# Fitting a Helical Minibinder to a Glycine-Rich Loop and Its Neighbors

The surface covered by this binder is a patchwork. A flexible loop rich in glycine and proline lies along one side, a second loop carries an acidic residue, and between them run strand edges with exposed backbone and a few nonpolar and aromatic side chains. The target is a Peptidase S24/S26A/S26B/S26C domain-containing protein from Methylobacterium sp. Leaf399, possibly one domain of it. Its wider family includes signal peptidases and LexA-like repressors. The binder is a helical minibinder of 94 residues.

No laboratory measurements were made: the structures and the effects on binding alike are computational predictions.

Target sequence: MQRQLYAEAELLPVYGLATGGPVGHADFNGDVVDRIARPPMLTSVHNAYAVYVSGDSMEPRYLAGETVYVHPGKPVRKGHFVVVQVAGDGAGEPPRGYVKRFVGWSGDRLILAQFNPAGEIEFDRDEVVSVHRIVLSGEDA

Starting binder sequence: MKKLTRKEFRKLFSIFFIVYVALRIISGSISKEDFKSLEEAYSEMQSEYLKQNPNNPKVVKSIKAILFIVKTYGLNISPVFIKKLEKFLEKLER

Predicted starting complex, target first:
């Protein structure tokens, strides 16, 4: 009996997030930090990706070290969890990524929520590059 | 074609890089041919950014290439950055 290991499940790229971090030249700059098995629900979502959660701002919903799986094409509505890509503060600064809960837009302000510390944070529309929906998460992927 | 000031080109390159990164993150849906074109456009733009006297036709070509790709594949990428690239293209082509 031969396991068709190839079915090499089409691998999903994983990117790291720079929470408070840094400074890393590779922080959410499009460089892949890992490749993991694609969950069945994302088999046909070829532009899906994953992110390793760093920091504790979304605890207890997401623990540091968890994998979140992102579907860029799904609509985002109030209450959904998202990966937000934000432009750097200066010329040549790499973009940053954040895991947050989507609240909505208030004029030109993107309103997001976090759990630890609990509260809302905001970004100007001019600095928001993308808001992508998280559809799955798990530990020790 | 009009020349960009040094400050303007720095801004152009920053915006170009932001869009490029956004496209790389969703690149699993980009065709092999178009992904090669994206990588070539970024490589050329980076090369021109390092020059003291950038070649405007090469800069225009790179902007047109990334705009084609982001308009084809760039679901949920903010139009703010796309509009800024279009304004630079318009300025360079006058």

In the starting model, helix 1 of the binder did most of the work. Its R10, S14 and F17 met the target's glycine-rich loop around A91, G92 and P94. Further along, R24 formed a salt bridge with target D31, I25 nestled among target Y15, F28 and Y49, and S29 reached target H46 and N47. Binder residues N76 and S78, in a loop, and F81, on helix 4, completed the contact near target P72 and V129. Below, "the template" means the best design so far, and each mutant is judged against it.

## 1. S14K with S29G

Both swaps fell on helix 1. The S14 side chain hydrogen-bonded to the backbone of target G92, while S29 packed on target H46 and N47. One swap brought a long, charged side chain, and the other removed a side chain altogether.

The interaction made by the S14K and S29G mutant was predicted to gain strength over the template, so both swaps were carried forward. K14 now hydrogen-bonded to the backbone of target G88 and D89 and packed on G90, and G29 paired backbone to backbone with H46. Lysine's longer reach probably helped it engage more of the loop, but this trial could not divide the credit.

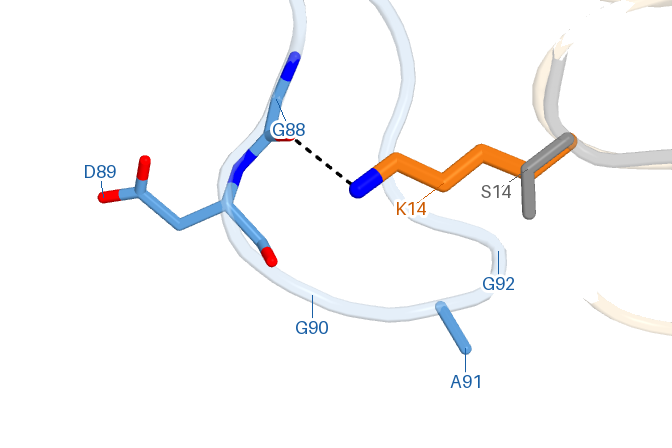
Close-up of S14K, with the old side chain in gray, the new one in orange and target residues G88, D89, G90, A91 and G92 in blue. The close-ups each come from a single predicted structure, whose polar contacts are dashed; the text counts only contacts that most of the models share.

## 2. A22R with I25M

A22 and I25 also sat on helix 1. A22 was only marginally in contact with target Q85 and V129. I25 was well buried, packing on Y15, F28 and Y49, and its backbone hydrogen-bonded to Y15.

A22R and I25M together were predicted to make the binder a much looser one than the template, which stayed as it was. The model gave no trustworthy placement for the mutant, so its contacts could not be read. Putting large, charged arginine where small alanine had been may have caused a clash, though I25M could share the blame.

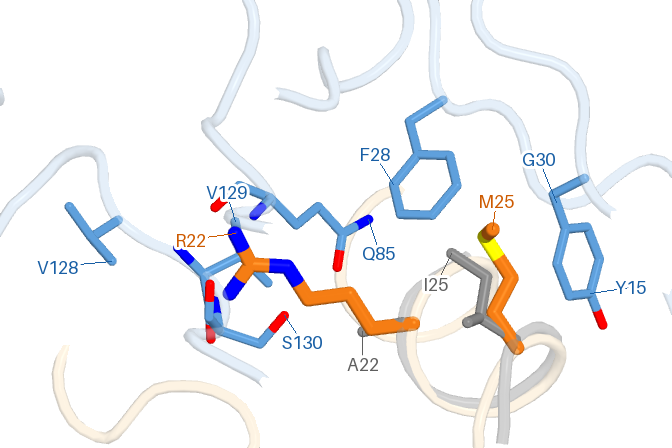
Close-up of I25M and A22R, laid onto the earlier design's pose, with target residues including Y15, F28, Q85 and V129.

## 3. R24N

R24, in helix 1, formed a salt bridge with target D31, and its backbone hydrogen-bonded to Y15. The swap put a shorter, neutral side chain in its place.

If we introduce R24N, what we will see, according to the prediction, is much looser binding. The template was kept. N24 retained the backbone hydrogen bond to Y15, but the salt bridge was gone, and R10 no longer packed on A91. The likely reason is charge: asparagine cannot offer D31 a positive partner.

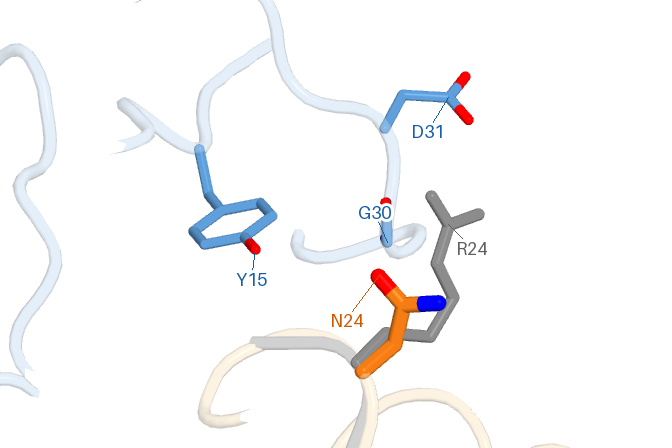
Close-up of R24N, with target residues Y15, G30 and D31.

## 4. G29S

This swap restored the serine of the starting design at position 29, leaving K14 in place. In the template, G29 paired backbone to backbone with target H46.

Following G29S, the complex with the target was predicted to be less stable, and glycine was retained. S29 packed on N47, but the backbone pairing with H46 disappeared, even as F17 picked up contacts with G92 and E93. The lost pairing is a plausible reason. The result also suggests that S29G had contributed to the gain in the first trial.

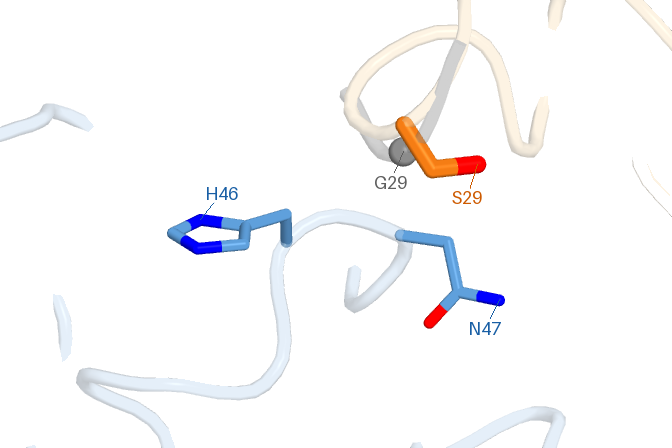
Close-up of G29S, with target residues H46 and N47.

## 5. S78M

S78 lay in a binder loop beside a target strand. It paired backbone to backbone with target V129 and packed on it. Methionine offered a longer, nonpolar side chain at the same point.

Outcome of S78M: predicted to destabilize the complex with the target, so S78 stayed. M78 kept the backbone pairing and reached more of the surface, packing on W105, V128 and V129. Meanwhile, F81 lost its contact with E127. The larger side chain may have disturbed its neighborhood, but the contacts alone do not settle the matter.

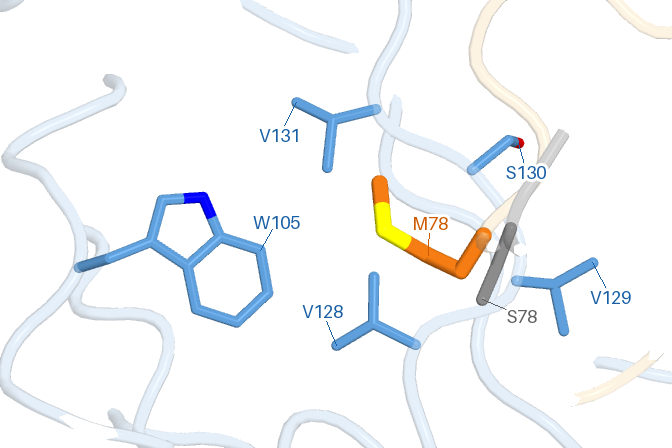
Close-up of S78M, with target residues W105, V128, V129, S130 and V131.

## 6. R24K with L75Y

R24 again held its salt bridge with target D31 and its backbone hydrogen bond to Y15. L75, in the loop before S78, packed on target G73. Here one positive residue replaced another, and an aromatic ring replaced leucine.

As long as R24K and L75Y were included, the binder was expected to track the template closely. Neither swap was carried forward. K24 preserved the salt bridge and the backbone hydrogen bond, and also packed on G30. Y75 packed on P72 and G73, with a backbone hydrogen bond to H132, while F81 lost A87. Retaining the positive charge probably explains why position 24 tolerated the change.

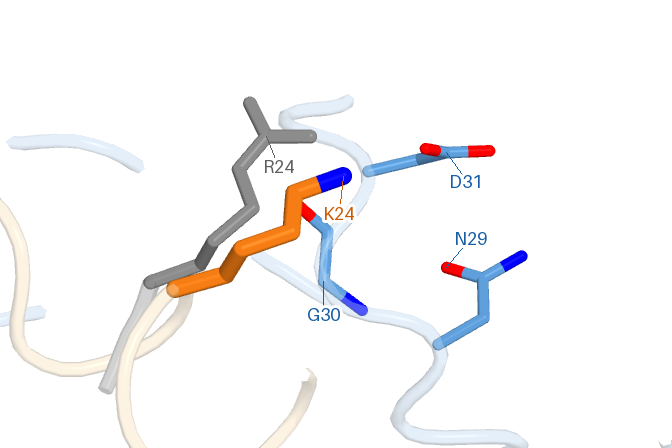
Close-up of R24K, with target residues N29, G30 and D31.

## 7. N76T

N76, in the same binder loop, used its side chain to hydrogen-bond to the backbone of target P72. Threonine is also polar, but carries a methyl group and is a little smaller.

The interaction made by the N76T mutant was predicted to gain strength over the template, and T76 was carried forward. T76 packed on P72 and H132, its side chain hydrogen-bonded to H132, and its backbone did so as well. Threonine's mix of polar and nonpolar character probably suited this spot, where a proline lies beside a histidine.

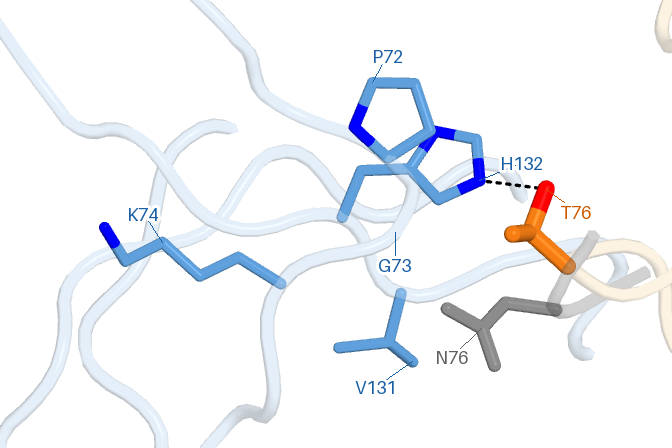
Close-up of N76T, with target residues P72, G73, K74, V131 and H132.

## 8. F17T with S78N

F17, on helix 1, packed on target P94 and P95. S78 still paired with and packed on V129. The first swap cut an aromatic side chain down to a small polar one, and the second gave the loop a larger polar one.

F17T and S78N together were predicted to make the binder neither tighter nor looser than the template, which was kept. T17 packed on G92 in place of the prolines, and F13 gained a contact there too. N78 kept its contacts with V129 and added side-chain hydrogen bonds to the backbone of R125 and V128. Against this, R24 lost a hydrogen bond to the backbone of G30, and T76 no longer packed on H132. Gains and losses may simply have offset one another.

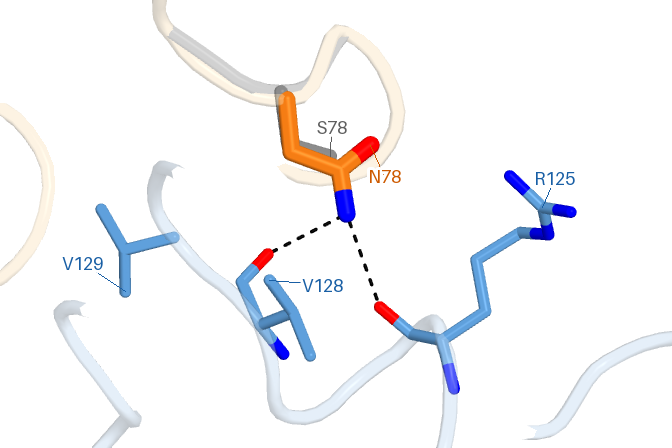
Close-up of S78N, with target residues R125, V128 and V129.

## 9. R10H with G28I

R10, near the start of helix 1, packed on target A91. G28, near the helix's far end, just grazed H46 and N47. Histidine shortened the first side chain, and isoleucine put a bulky one where there had been none.

If we introduce R10H and G28I, what we will see, by prediction, is much looser binding. The template did not change. H10 still packed on A91, and I28 found P13 and N47. However, I26 exchanged P72 for N47, and R24 lost its hydrogen bond to the backbone of G30. The bulk of isoleucine may have disturbed these neighbors, although R10H was not tested alone.

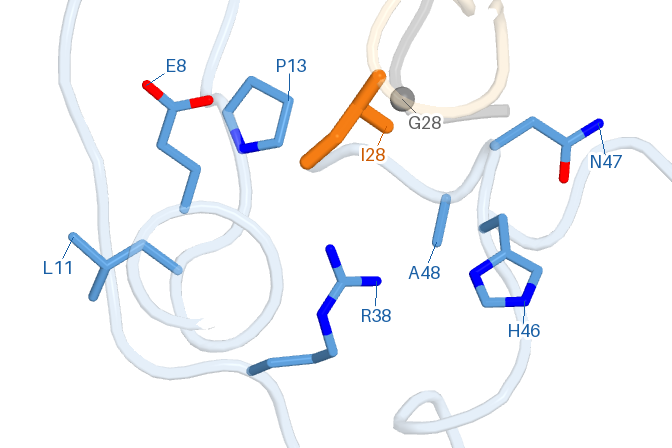
Close-up of G28I, with target residues including P13, H46 and N47.

## 10. V21G

V21 sat on helix 1 and packed on target N29 and P95. The swap replaced its branched, nonpolar side chain with none at all.

Following V21G, the complex with the target was predicted to be far less stable, and V21 was retained. The mutant had no dependable modelled placement, so there were no new contacts to interpret. Losing valine's nonpolar packing may have contributed in this template, but the cause remains open.

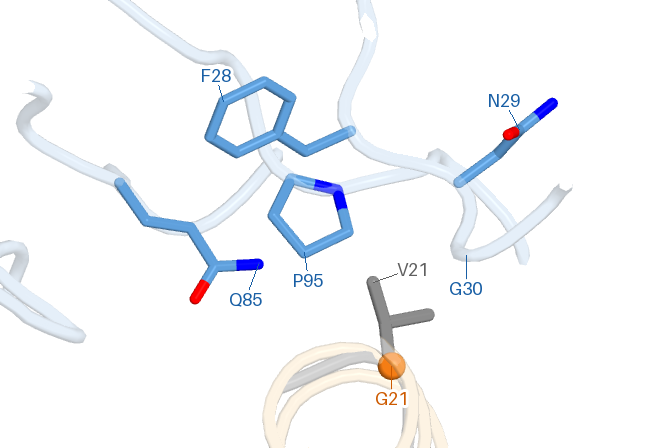
Close-up of V21G, laid onto the earlier design's pose, with target residues F28, N29, G30, Q85 and P95.

## 11. F17L with G28A

F17 packed on target P94 and P95, and G28 made only slight contact with H46 and N47. Leucine kept position 17 nonpolar without the aromatic ring, while alanine added a single methyl group at position 28.

Outcome of F17L and G28A: predicted to destabilize the complex with the target severely. Neither swap was kept. Once more the model could not place the binder reliably, so the contacts give no explanation, and the two swaps cannot be separated.

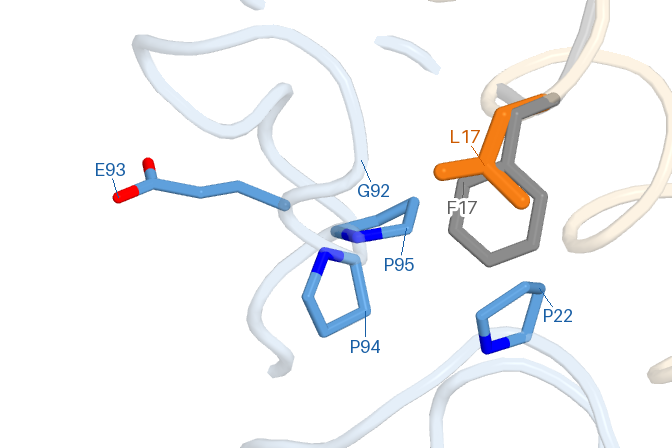
Close-up of F17L, with target residues P22, G92, E93, P94 and P95.

## 12. A22G

A22 had only light contact with target Q85 and V129. The swap removed one methyl group from the middle of helix 1.

As long as A22G was included, the binder was expected to underperform the template by a wide margin, so alanine stayed. G22 still skimmed Q85 but no longer V129, and F81 lost V128. These are small changes for so large a predicted drop, and the contacts do not account for it.

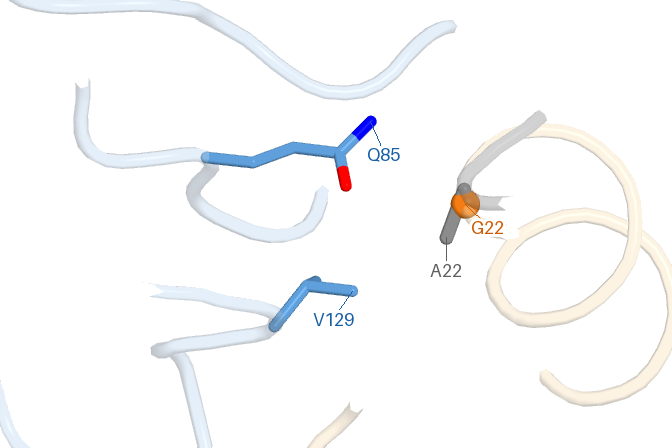
Close-up of A22G, with target residues Q85 and V129.

## 13. F17T with V21G

This mutant combined two swaps already met in other settings. In the template, F17 packed on target P94 and P95, and V21 on N29 and P95. Both side chains would now shrink at once.

The interaction made by the F17T and V21G mutant was predicted to gain strength over the template, and both swaps were carried forward. T17 packed on G92, and G21 had only faint contact with F28, Q85 and P95. F13 now packed on A91 and G92, and K14 packed on D89, though K14 lost G88 and A91 and R24 lost the backbone of G30. The smaller side chains may have left room for F13 to take over packing against the loop. V21G alone had looked very poor, so its value seemed to depend on what stood at position 17.

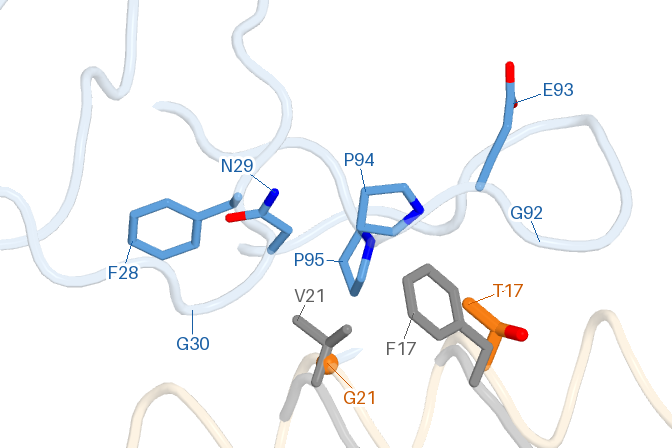
Close-up of F17T and V21G, with target residues including F28, N29, G92, P94 and P95.

## 14. R24L

R24 now formed its salt bridge with target D31, packed on G30, and made a side-chain hydrogen bond to the backbone of N29, alongside its own backbone's hydrogen bond to Y15. Leucine is nonpolar and uncharged.

R24L was predicted to make the binder a much looser one than the template, and R24 was kept. No reliable placement emerged for the mutant. Leucine cannot form a salt bridge with D31, which is the likeliest reason and agrees with the earlier results for asparagine and lysine.

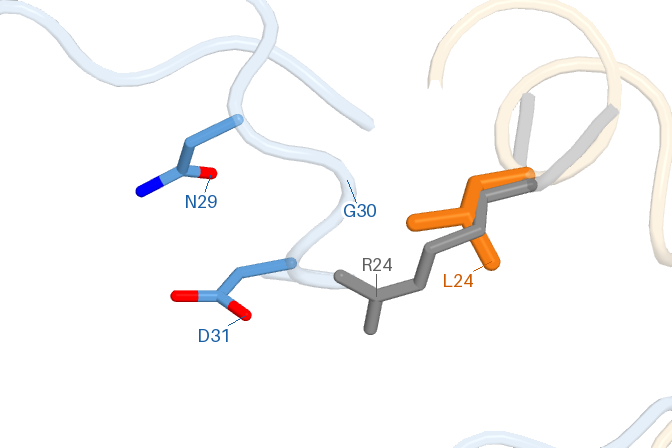
Close-up of R24L, with target residues N29, G30 and D31.

## 15. R24L with V80K

The same R24 contacts were at stake again, this time alongside V80 on helix 4, which lay at the fringe of contact with target D126. Lysine placed a positive charge near that acidic residue.

If we introduce R24L and V80K, what we will see, in the model's estimate, is much looser binding. The template stood. The pose was again too uncertain to show contacts. A new charge at position 80 evidently did not make up for the one removed at position 24.

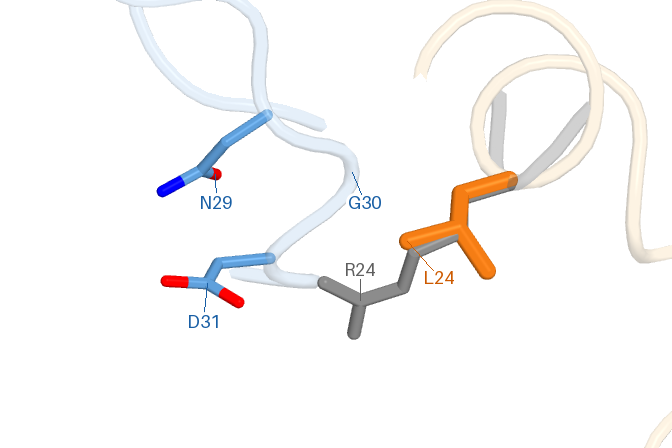
Close-up of R24L, laid onto the earlier design's pose, with target residues N29, G30 and D31.

## 16. K32H with F81H

K32, on helix 2, had no lasting contact with the target. F81, on helix 4, packed on A87, E127, V128 and V129. Both became histidine.

Following K32H and F81H, the complex with the target was predicted to be far less stable, and both original residues stayed. No dependable pose was obtained. Histidine is more polar than phenylalanine and so probably less suited to this largely nonpolar patch, but K32H was never tested separately.

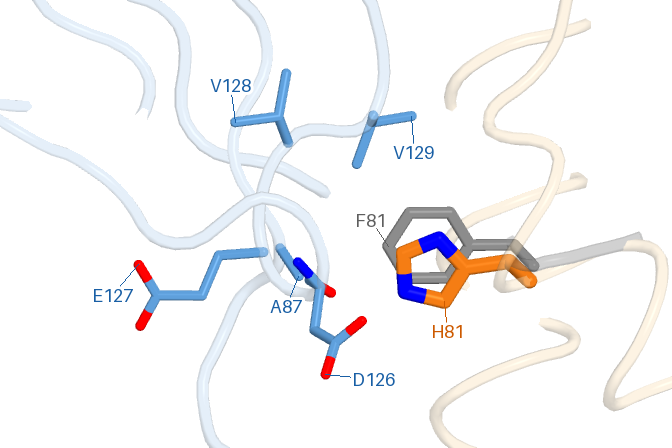
Close-up of F81H, laid onto the earlier design's pose, with target residues A87, D126, E127, V128 and V129.

## 17. S27M with T76L

S27, on helix 1, came only just within reach of target Y15. T76 packed on P72, and its side chain hydrogen-bonded to H132. Both swaps replaced polar side chains with larger nonpolar ones.

Outcome of S27M and T76L: predicted to destabilize the complex with the target severely, leaving the template in place. M27 had no lasting contact. L76 still packed on P72 and gained a backbone hydrogen bond to H132, but G29 lost its backbone pairing with H46. Leucine's side chain cannot hydrogen-bond to H132 as threonine's did, which may be part of the reason.

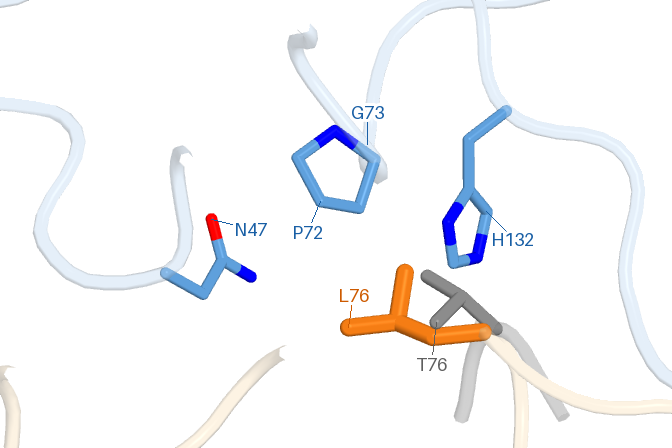
Close-up of T76L, with target residues N47, P72, G73 and H132.

## 18. V80K

Here V80K was tried with R24 intact. V80 had little contact with target D126, and lysine again offered that residue an opposite charge.

As long as V80K was included, the binder was expected to underperform the template, and valine was kept. K80 did form a salt bridge with D126 and packed on it. At the same time, R24 lost its hydrogen bond to the backbone of N29, and F81 lost E127. Those losses may have outweighed the new salt bridge, though the contacts do not prove it.

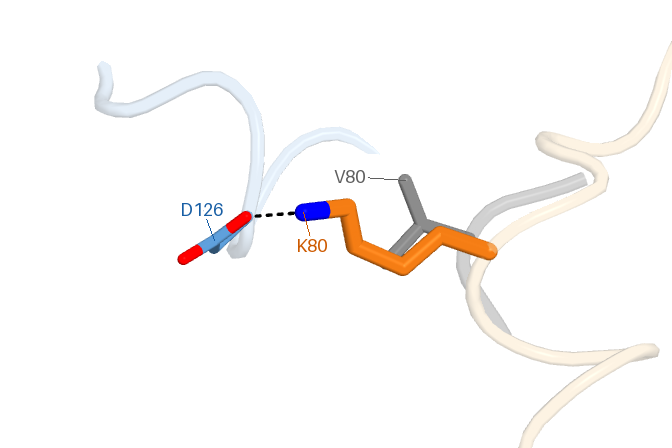
Close-up of V80K, with target residue D126.

## 19. V80G with F81N

V80 still had its slight contact with target D126, and F81 its broad packing on A87, E127, V128 and V129. Glycine removed the first side chain, and asparagine made the second smaller and polar.

The interaction made by the V80G and F81N mutant was predicted to lose a great deal of strength against the template, which therefore stood. The modelled pose was not reliable. Loss of phenylalanine's nonpolar packing is a reasonable suspect, but the swaps were not separated.

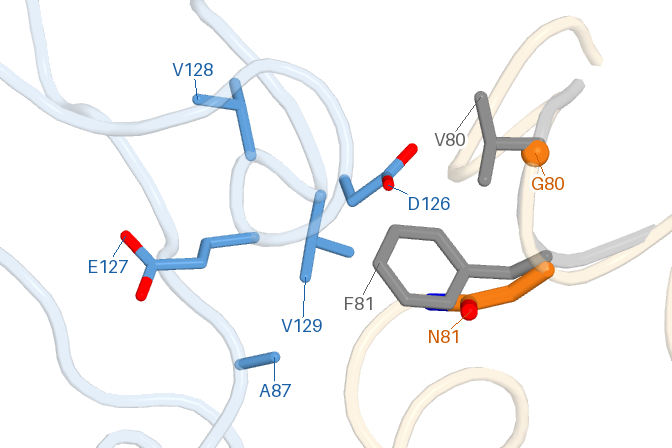
Close-up of F81N and V80G, laid onto the earlier design's pose, with target residues A87, D126, E127, V128 and V129.

## The best design and what this target wants

The best design was the mutant from the thirteenth trial, carrying S14K, F17T, V21G, S29G and N76T. It was predicted to bind far more tightly than the starting design.

Final binder sequence: MKKLTRKEFRKLFKIFTIVYGALRIISGGISKEDFKSLEEAYSEMQSEYLKQNPNNPKVVKSIKAILFIVKTYGLTISPVFIKKLEKFLEKLER

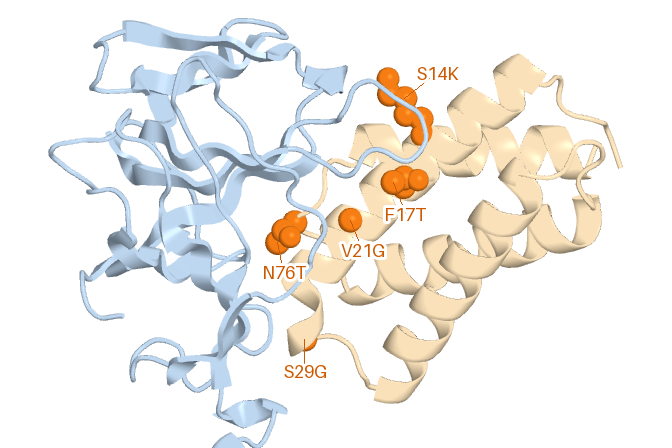
The whole final complex, with the target in pale blue, the binder in pale orange, and the side chains that differ from the start as orange spheres.

The predictions favor a binder that answers each part of this surface in kind. Against the target's glycine-rich loop, the best design used F13 to pack on A91 and G92, K14 to engage D89, and a small T17 beside G92. The switch from F17 to T17 paid off only together with V21G. V21G by itself looked harmful, so these two positions are best treated as a pair.

Target D31 calls for a positive charge at binder position 24. Arginine served throughout, and lysine held level when paired with L75Y. Asparagine and leucine were both predicted to be much worse.

Near target H46, position 29 favors glycine, whose backbone pairing was lost with serine. Near target P72 and H132, position 76 favors threonine, which was predicted to be better than asparagine. Leucine there fared badly, though alongside S27M. At position 78, serine is a sound choice beside target V129: methionine was predicted to be worse, and asparagine was merely level alongside F17T.

The patch around target A87 and V129 appears to want the nonpolar, aromatic F81, since both polar replacements did badly, each with a partner swap. Position 80 is better left as valine than made lysine, even with an acidic residue nearby.

Finally, positions with little contact still deserve care. A22 did poorly as glycine, and also as arginine beside I25M. Both changes at G28 came out far worse, again in company. What the predictions advise against, then, is removing the charge that faces D31, adding bulk where the helix lies close to the target, and trusting a single new contact to repay those lost elsewhere.